A binder for this site has to cover exposed methionine and isoleucine side chains on a helix while accommodating the glutamate and arginine side chains beside them, matching nonpolar surface without burying unpaired charge. The target is a DUF406 family protein from Tolumonas, possibly a single domain of it, and the binder is a 91-residue minibinder. All structures and binding outcomes described here are computer predictions, not measurements.

Target sequence: MTTVDHMEEVCEACGCVAEVGTIIRDGDDLVMIPVEGDNEEDARARQERYIAVAKEACPDVLVSSELQTVEDGVVLNTTLQFTCTAEKMIFEMRARFVR

Starting binder: PSRAERVRIIEEAMEESRRKMEELGPGASMQEAIDLNRELAEKLRERGLYRQANKAEKIVNAFAKHKGYKHAGELFKDMNDAIYMYLVENQ

This is the structural model for those sequences.
Amino acid sequence: MTTVDHMEEVCEACGCVAEVGTIIRDGDDLVMIPVEGDNEEDARARQERYIAVAKEACPDVLVSSELQTVEDGVVLNTTLQFTCTAEKMIFEMRARFVR
Amino acid sequence: PSRAERVRIIEEAMEESRRKMEELGPGASMQEAIDLNRELAEKLRERGLYRQANKAEKIVNAFAKHKGYKHAGELFKDMNDAIYMYLVENQ
């Protein structure tokens, strides 16, 4: 591991630390997207489009996903961890156009 | 004011801010782009839209701290688009 360990905790460039007094855990720099699809392949194709947009806004975005089978297909529960609020807002603006 | 009136006030202020940015052109500084959107927030406050002005200021402050932009026009556009989305589209 190289010595770029400061990028994984707090975004110094943005100064976007968590709100302490209100304890806002629901998305200061975290976005959850339930990506629906008819099958896993369909859901992953759409998820890849979301991830591409996220990486344009934030090259260091951390991506995790969990596949869930539902009645009419699947849901790929996608979590995106941004490094600051500005990058999250940029993603949210651009993600409006993803199908 | 009604929702329609609030939207009209916001759109009017944003159009003015965009026009000023176009006049500055590609030589604009990052600070000039930031200042134009702060002026936008001030105009909303002057028109009595205090919650919207506060939210616009928070958006501008977040972008002002961000170091990822190479051109002031890109910074301005993202700030302006974020203000529209959070104040108009996400109501």
């Amino acid at each position: 591991m190289t010595t770029v360990d400061h990028m994984e905790e707090v975004c110094e460039a943005c100064g976007c630390v968590a709100e302490v007094g209100t304890i806002i855990r629901d998305g200061d720099d975290l976005v959850m997207i339930p990506v629906e699809g008819d099958n896993e392949e369909d859901a992953r194709a759409r998820q890849e489009r979301y991830i591409a947009v996220a990486k344009e806004a934030c090259p260091d975005v951390l991506v995790s996903s969990e596949l869930q089978t539902v009645e009419d297909g699947v849901v790929l529960n996608t979590t995106l961890q941004f490094t600051c609020t500005a990058e999250k807002m940029i993603f949210e603006m651009r993600a409006r156009f993803v199908r | 004011p009604s929702r329609a009136e609030r939207v009209r006030i916001i759109e009017e202020a944003m159009e003015e801010s965009r026009r000023k940015m176009e006049e500055l052109g590609p030589g604009a500084s990052m600070q000039e782009a930031i200042d134009l959107n702060r002026e936008l927030a001030e105009k909303l406050r002057e028109r009595g839209l205090y919650r919207q002005a506060n939210k616009a200021e928070k958006i501008v402050n977040a972008f002002a701290k961000h170091k990822g932009y190479k051109h002031a026009g890109e910074l301005f556009k993202d700030m302006n688009d974020a203000i529209y989305m959070y104040l108009v589209e996400n109501q």

The binder meets the target with its third and fourth helices and the loop between them. Each candidate carries mutations in the binder and is compared with the reference, the best design up to that point.

The first candidate carries Lys58→Tyr in helix 3, where the lysine has no stable contact with the target. Binding with this mutation is predicted to improve, and it is carried forward. The binder repositions, and the tyrosine lies against target Thr85 and Met89. Its ring probably covers nonpolar surface that the flexible, charged lysine leaves open.

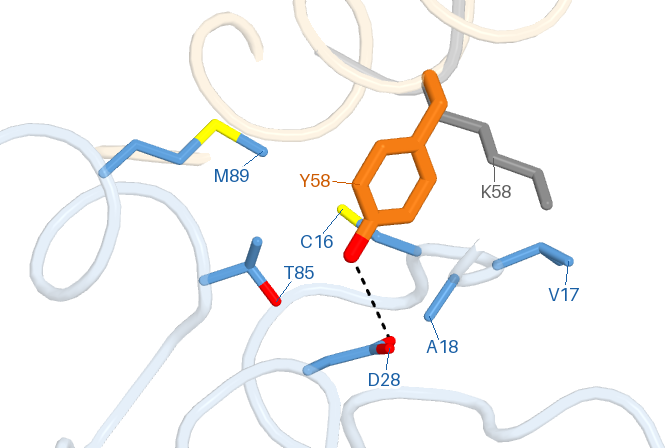
Lys58→Tyr near target Asp28, Thr85 and Met89, with the old side chain gray, the new one orange and target residues blue. Only one of the repeated predictions is pictured each time, with dashes for its possible hydrogen bonds; the text follows the consensus of the predictions, so the two can differ.

The next candidate combines Tyr69→Phe, Asp81→Gln and Ala82→Ile. Loop residue Tyr69 grazes target Ile90, while in helix 4 Asp81 grazes target Met93 and Ala82 rests against it. It would seem from the prediction that these mutations leave affinity lower, so the reference stands. No reliable binding arrangement emerges. Isoleucine may crowd the space at position 82, but its effect is not isolated.

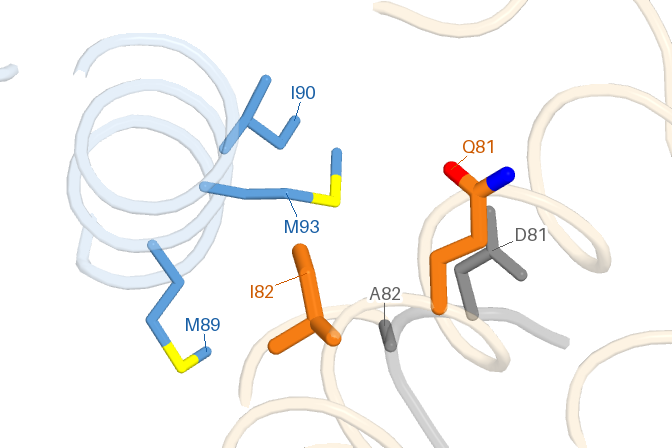
Ala82→Ile and Asp81→Gln with target Met89, Ile90 and Met93.

Tyr58→Phe, Ala62→Lys, Phe63→Tyr and Tyr69→Gln are tested together. On the target, Tyr58 contacts Thr85 and Met89, Ala62 contacts Thr85, Phe63 covers Ala86, Met89 and Ile90, and Tyr69 brushes Ile90. Introduce all four and the result is a large decline in predicted binding; none is kept. The complex cannot be modelled with confidence. Placing a charge at 62 and a hydroxyl at 63 against largely nonpolar surface is a plausible cause.

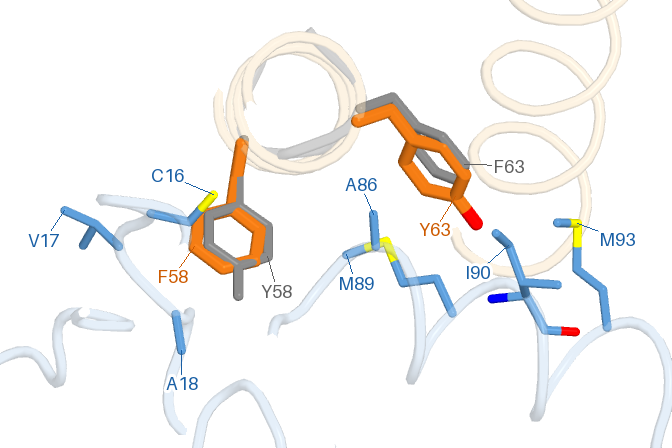
Tyr58→Phe and Phe63→Tyr with target Ala86, Met89, Ile90 and Met93.

His66→Lys alters a loop residue that lies against target Ala86 and Glu87. Should it be adopted, the target is expected to be held more tightly, and this candidate becomes the reference. Lysine keeps those contacts, reaches target Ile90 and forms a salt bridge with Glu87. Its length and charge apparently outweigh the packing that binder Asp78 loses on target Met93 as the binder shifts.

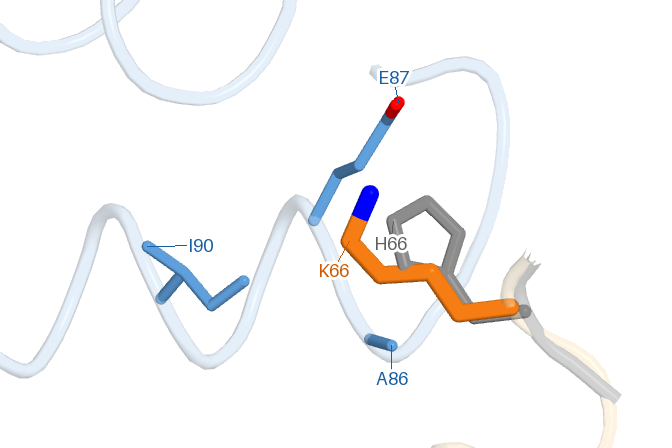
His66→Lys with target Ala86, Glu87 and Ile90.

Tyr58→Ile replaces a ring that now touches target Met7, Thr85 and Met89. What it produces is weaker predicted binding, so tyrosine stays. The binder moves and isoleucine finds no lasting contact, suggesting that hydrophobicity is insufficient here without the reach of the ring.

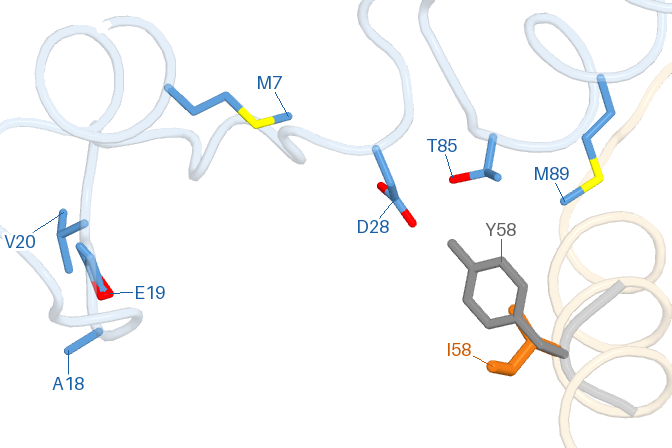
Tyr58→Ile near target Met7, Asp28, Thr85 and Met89.

Met85→His changes a helix 4 residue that spans target Glu92, Met93 and Arg96. Predicted binding with this mutation holds at about the same level, and the reference is unchanged. In an altered orientation, histidine contacts only Met93, so the methionine's other contacts may contribute little.

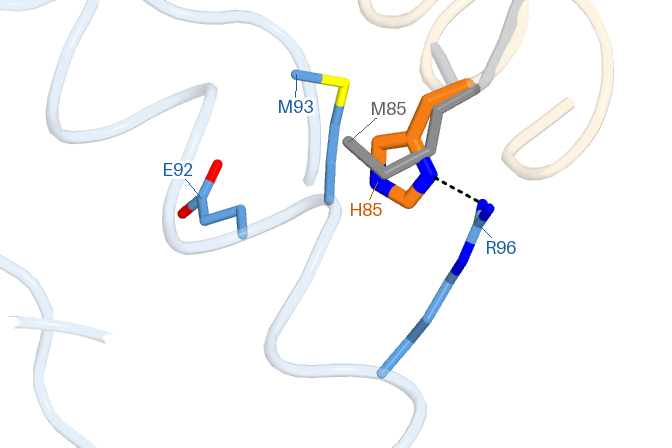
Met85→His with target Glu92, Met93 and Arg96.

Another candidate combines Ile59→Val, His71→Glu and Glu89→Leu. Ile59 in helix 3 sits against target Met89, loop residue His71 has no regular partner, and Glu89 in helix 4 forms a salt bridge with target Arg96. These mutations would seem to leave computed affinity higher, and all three are carried forward. Val59 keeps its contact, Glu71 makes none, and Leu89 packs along the arginine. Binder Ala62 also reaches target Met89, and binder Asn90 hydrogen-bonds to Arg96. Closer packing may more than replace an exposed salt bridge, although no single mutation can be credited.

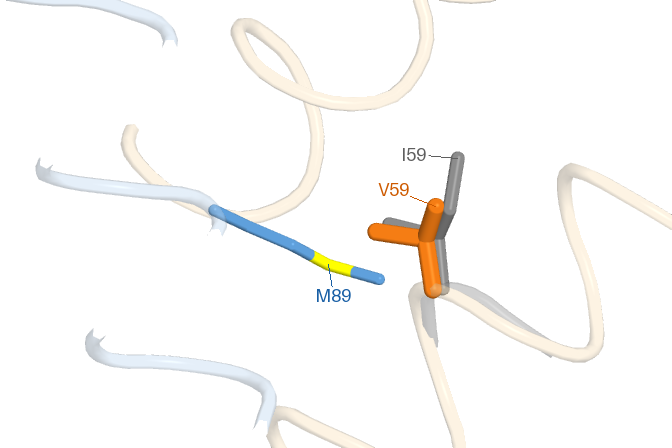
Ile59→Val with target Met89.

Tyr58→Gln, Val59→Ile, Tyr86→Lys and Leu89→Glu follow as a group. Tyr58, Val59 and helix 4 residue Tyr86 all contact target Met89. Tyr58 also touches target Thr85 and hydrogen-bonds to Asp28, Tyr86 hydrogen-bonds to target Glu92, and Leu89 lies along target Arg96. Introduce this set and modelled binding declines, so it is discarded. Gln58 disengages, Ile59 and Lys86 still touch Met89, and Lys86 and Glu89 form salt bridges with Glu92 and Arg96, respectively. In the shifted complex, binder Ala82 gains Met89 while Ala62 loses it, and binder Met85 and Asn90 lose Arg96. The charge pairs apparently fail to compensate for the lost contacts.

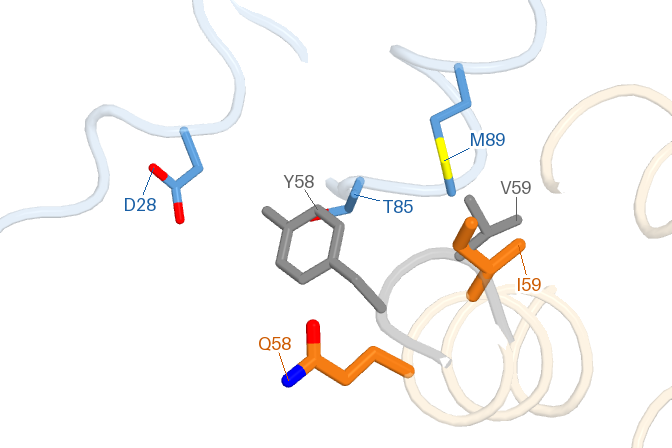
Tyr58→Gln and Val59→Ile with target Asp28, Thr85 and Met89.

Ala62→Leu, Asp81→Leu and Tyr86→Met form the next candidate. Ala62 in helix 3 fits against target Thr85 and Met89, Asp81 skims target Met93, and Tyr86 engages target Met89 and Glu92. Should these be adopted, the target is predicted to be held far more weakly, and the reference is retained. No dependable complex is obtained. Leucine may be too large for position 62, and methionine cannot reproduce the tyrosine's hydrogen bond.

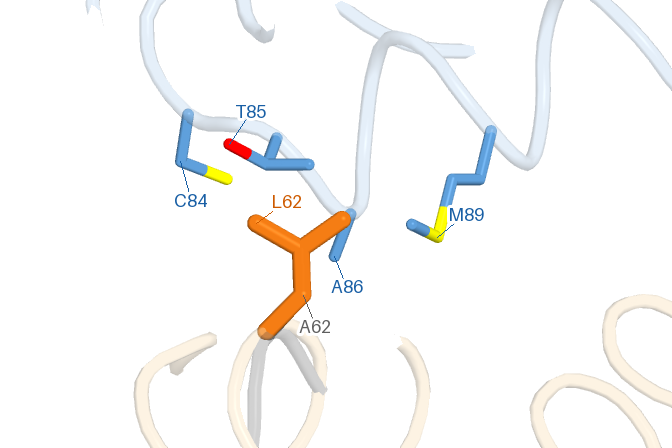
Ala62→Leu with target Cys84, Thr85, Ala86 and Met89.

Phe63→Tyr is paired with Asp81→Arg, Leu89→Gln and Asn90→Asp. Phe63 in helix 3 covers target Ala86, Met89 and Ile90, Asp81 is marginal to target Met93, and Leu89 and Asn90 both engage target Arg96. What this combination produces is much weaker predicted binding, and it is dropped. The binder's placement is uncertain. A buried hydroxyl at 63 is again a possible cause, though never tested alone.

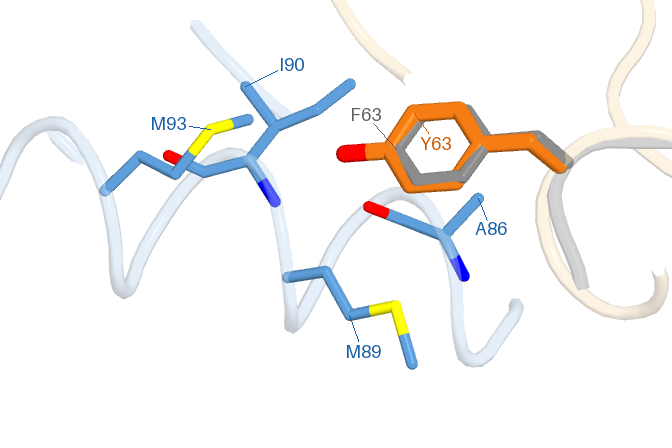
Phe63→Tyr with target Ala86, Met89, Ile90 and Met93.

The next set is Lys65→His, Lys66→Arg and Asp78→Glu. Lys65 in helix 3 has no persistent contact, Lys66 touches target Ala86 and Ile90 and pairs with Glu87, and Asp78 in helix 4 only brushes target Ile90 and Met93. Binding with these mutations is computed to worsen sharply, leaving the reference in place. His65 remains unengaged, and Arg66 keeps only Ile90. Glu78 contacts Ile90 and forms a salt bridge with target Arg94, but the binder moves, breaking the hydrogen bonds from its Tyr58 and Asn90. These losses, with those at 66, probably outweigh the new pair.

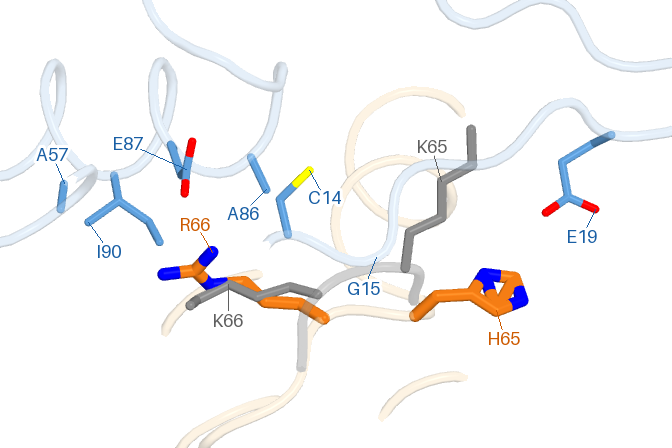
Lys66→Arg and Lys65→His near target Ala86, Glu87 and Ile90.

Tyr86→His changes the ring that lies on target Met89 and hydrogen-bonds to Glu92. It would seem to leave predicted affinity lower, and tyrosine is kept. Histidine still touches Met89 but lacks the hydrogen bond, presumably because it is shorter. As the binder shifts, its Asp81 gains target Met93, while its Ala62 and Met85 lose target Met89 and Arg96, respectively.

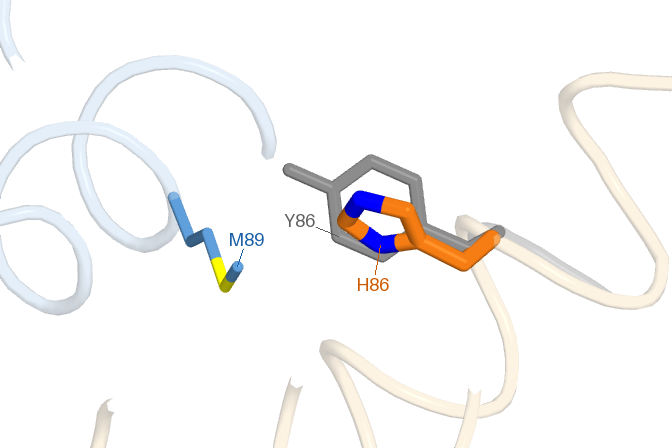
Tyr86→His with target Met89.

Gln52→Lys, Asn54→Asp, Asp78→Leu and Met85→His are made together. The first two positions, in helix 3, have no consistent target contact; Asp78 grazes target Ile90 and Met93, and Met85 spans target Glu92, Met93 and Arg96. Introduce these and the prediction is an improvement in binding, making this the reference. Lys52 and Asp54 stay unengaged, Leu78 settles against Ile90, and His85 contacts Met93 and Arg96. With the accompanying shift, binder Tyr86 gains packing on Glu92, Lys66 loses Ile90, and the Tyr58 and Asn90 hydrogen bonds disappear. Replacing a carboxylate with leucine beside Ile90 is a plausible benefit, since Met85→His alone was neutral earlier, but it is not isolated.

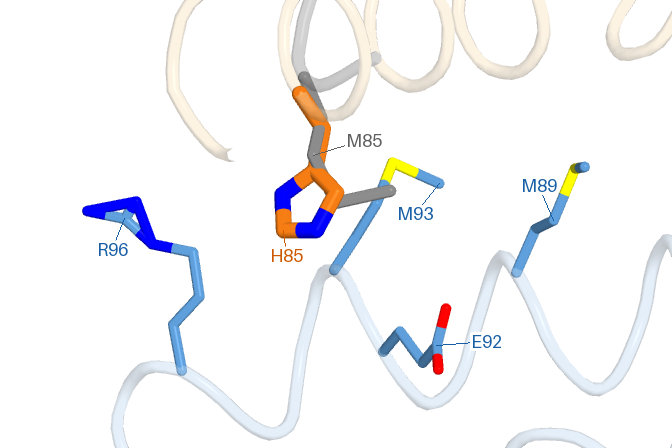
Met85→His with target Met89, Glu92, Met93 and Arg96.

Leu78→Ile exchanges the residue on target Ile90 for its isomer. Should it be adopted, the target is expected to be held more weakly, so leucine remains. Isoleucine still contacts Ile90, and the repositioned binder even regains the hydrogen bond from Tyr58 to target Asp28. The contacts do not explain the decline, though isoleucine's branching near the backbone may suit the helix less well.

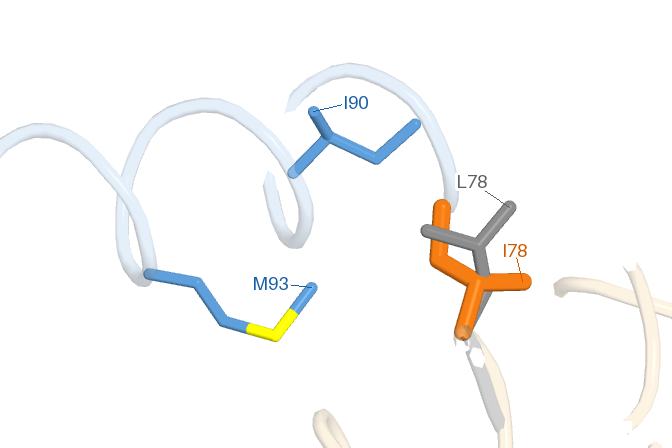
Leu78→Ile with target Ile90 and Met93.

Tyr86→Lys is now tested alone, replacing a ring that contacts target Met89 and Glu92 and hydrogen-bonds to the latter. What it produces is weaker modelled binding, and it is not kept. The binder shifts and its His85 reaches Glu92, but lysine holds no stable contact. Lysine also accompanied a decline when it did pair with Glu92, suggesting that charge cannot substitute for the ring.

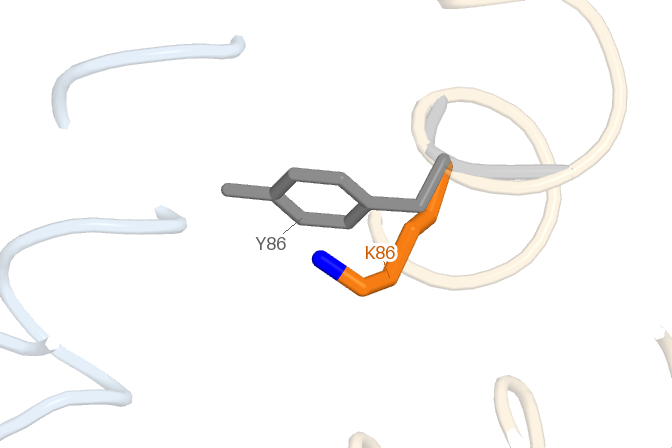
Tyr86→Lys, with no target residue near enough to be drawn.

Ala82→Ser adds a hydroxyl to the small residue against target Met93. Binding with this mutation is predicted to worsen, and alanine stays. The contact persists, so the likely cost is a polar group beside nonpolar surface, or serine's weaker preference for helices.

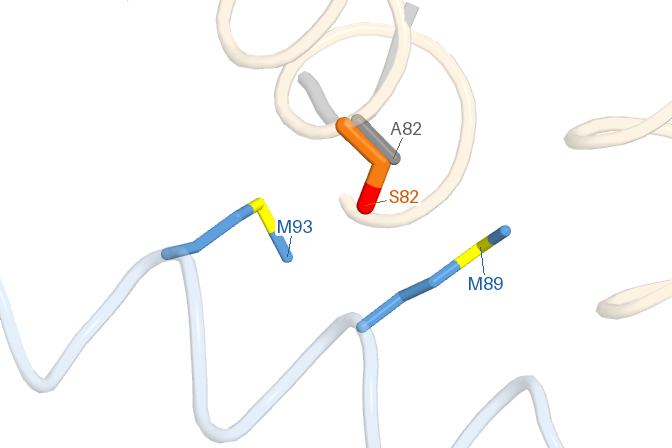
Ala82→Ser with target Met89 and Met93.

Ala62→Leu, Ala82→Ser and Tyr86→Phe alter residues that contact, in turn, target Thr85 and Met89, Met93, and Met89 and Glu92. They would seem to leave computed affinity far lower, and the reference stands. No trustworthy arrangement is found. Serine is already unfavorable alone, and bulk at 62 or the missing hydroxyl at 86 may compound the loss.

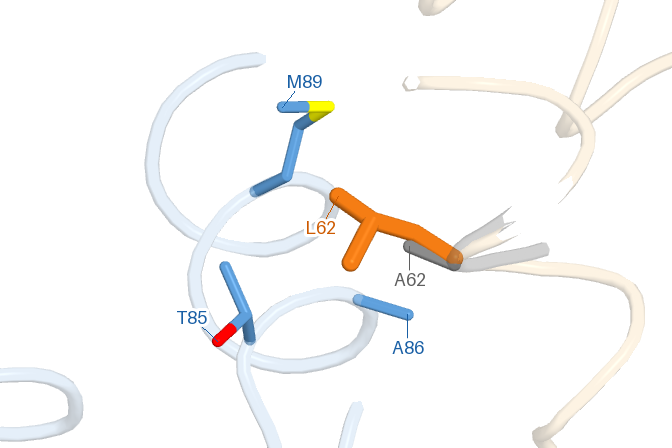
Ala62→Leu with target Thr85, Ala86 and Met89.

Phe63→Ala, Asp81→Glu and Ala82→Leu change the ring over target Ala86, Met89 and Ile90 and the residues that skim and abut target Met93. Introduce them and predicted binding declines steeply, so they are set aside. The binder has no well-defined placement. Removing the ring could leave a cavity while leucine crowds Met93, but the effects cannot be separated.

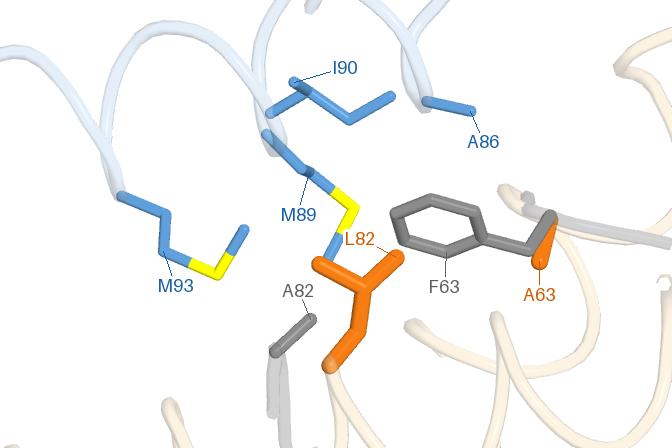
Phe63→Ala and Ala82→Leu with target Ala86, Met89, Ile90 and Met93.

The best design overall carries Gln52→Lys, Asn54→Asp, Lys58→Tyr, Ile59→Val, His66→Lys, His71→Glu, Asp78→Leu, Met85→His and Glu89→Leu. It is predicted to bind far better than the starting design, with a confidently modelled interface.

Final binder: PSRAERVRIIEEAMEESRRKMEELGPGASMQEAIDLNRELAEKLRERGLYRKADKAEYVVNAFAKKKGYKEAGELFKLMNDAIYHYLVLNQ

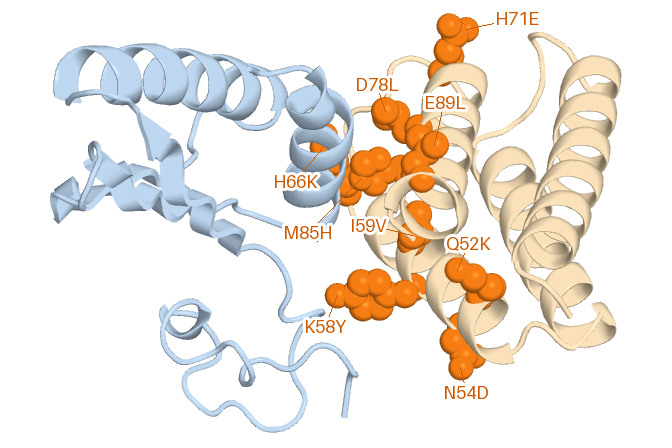
The final complex, with the target pale blue, the binder pale orange and side chains that differ from the start as orange spheres.

The predictions favor close, mostly nonpolar coverage of target Met89, Ile90 and Met93. On the binder, this means tyrosine at 58 to reach target Thr85 and Met89, tyrosine at 86 to cover Met89 and hydrogen-bond to target Glu92, alanine at 82 against Met93, and leucine in preference to isoleucine at 78 against Ile90. Lysine is favored at 66, although in the final complex it retains only its packing on target Ala86. Alanine at 62 and phenylalanine at 63 appear important, but were changed only in combinations. Valine at 59 and leucine at 89 likewise have support only as part of a group, and position 85 accepts methionine or histidine.

The predictions argue against replacing either tyrosine or adding polarity at 82 and, less directly, against bulk at 62 and 82 or a hydroxyl at 63. They also discourage giving up packing to gain salt bridges with the target's Glu92, Arg94 or Arg96.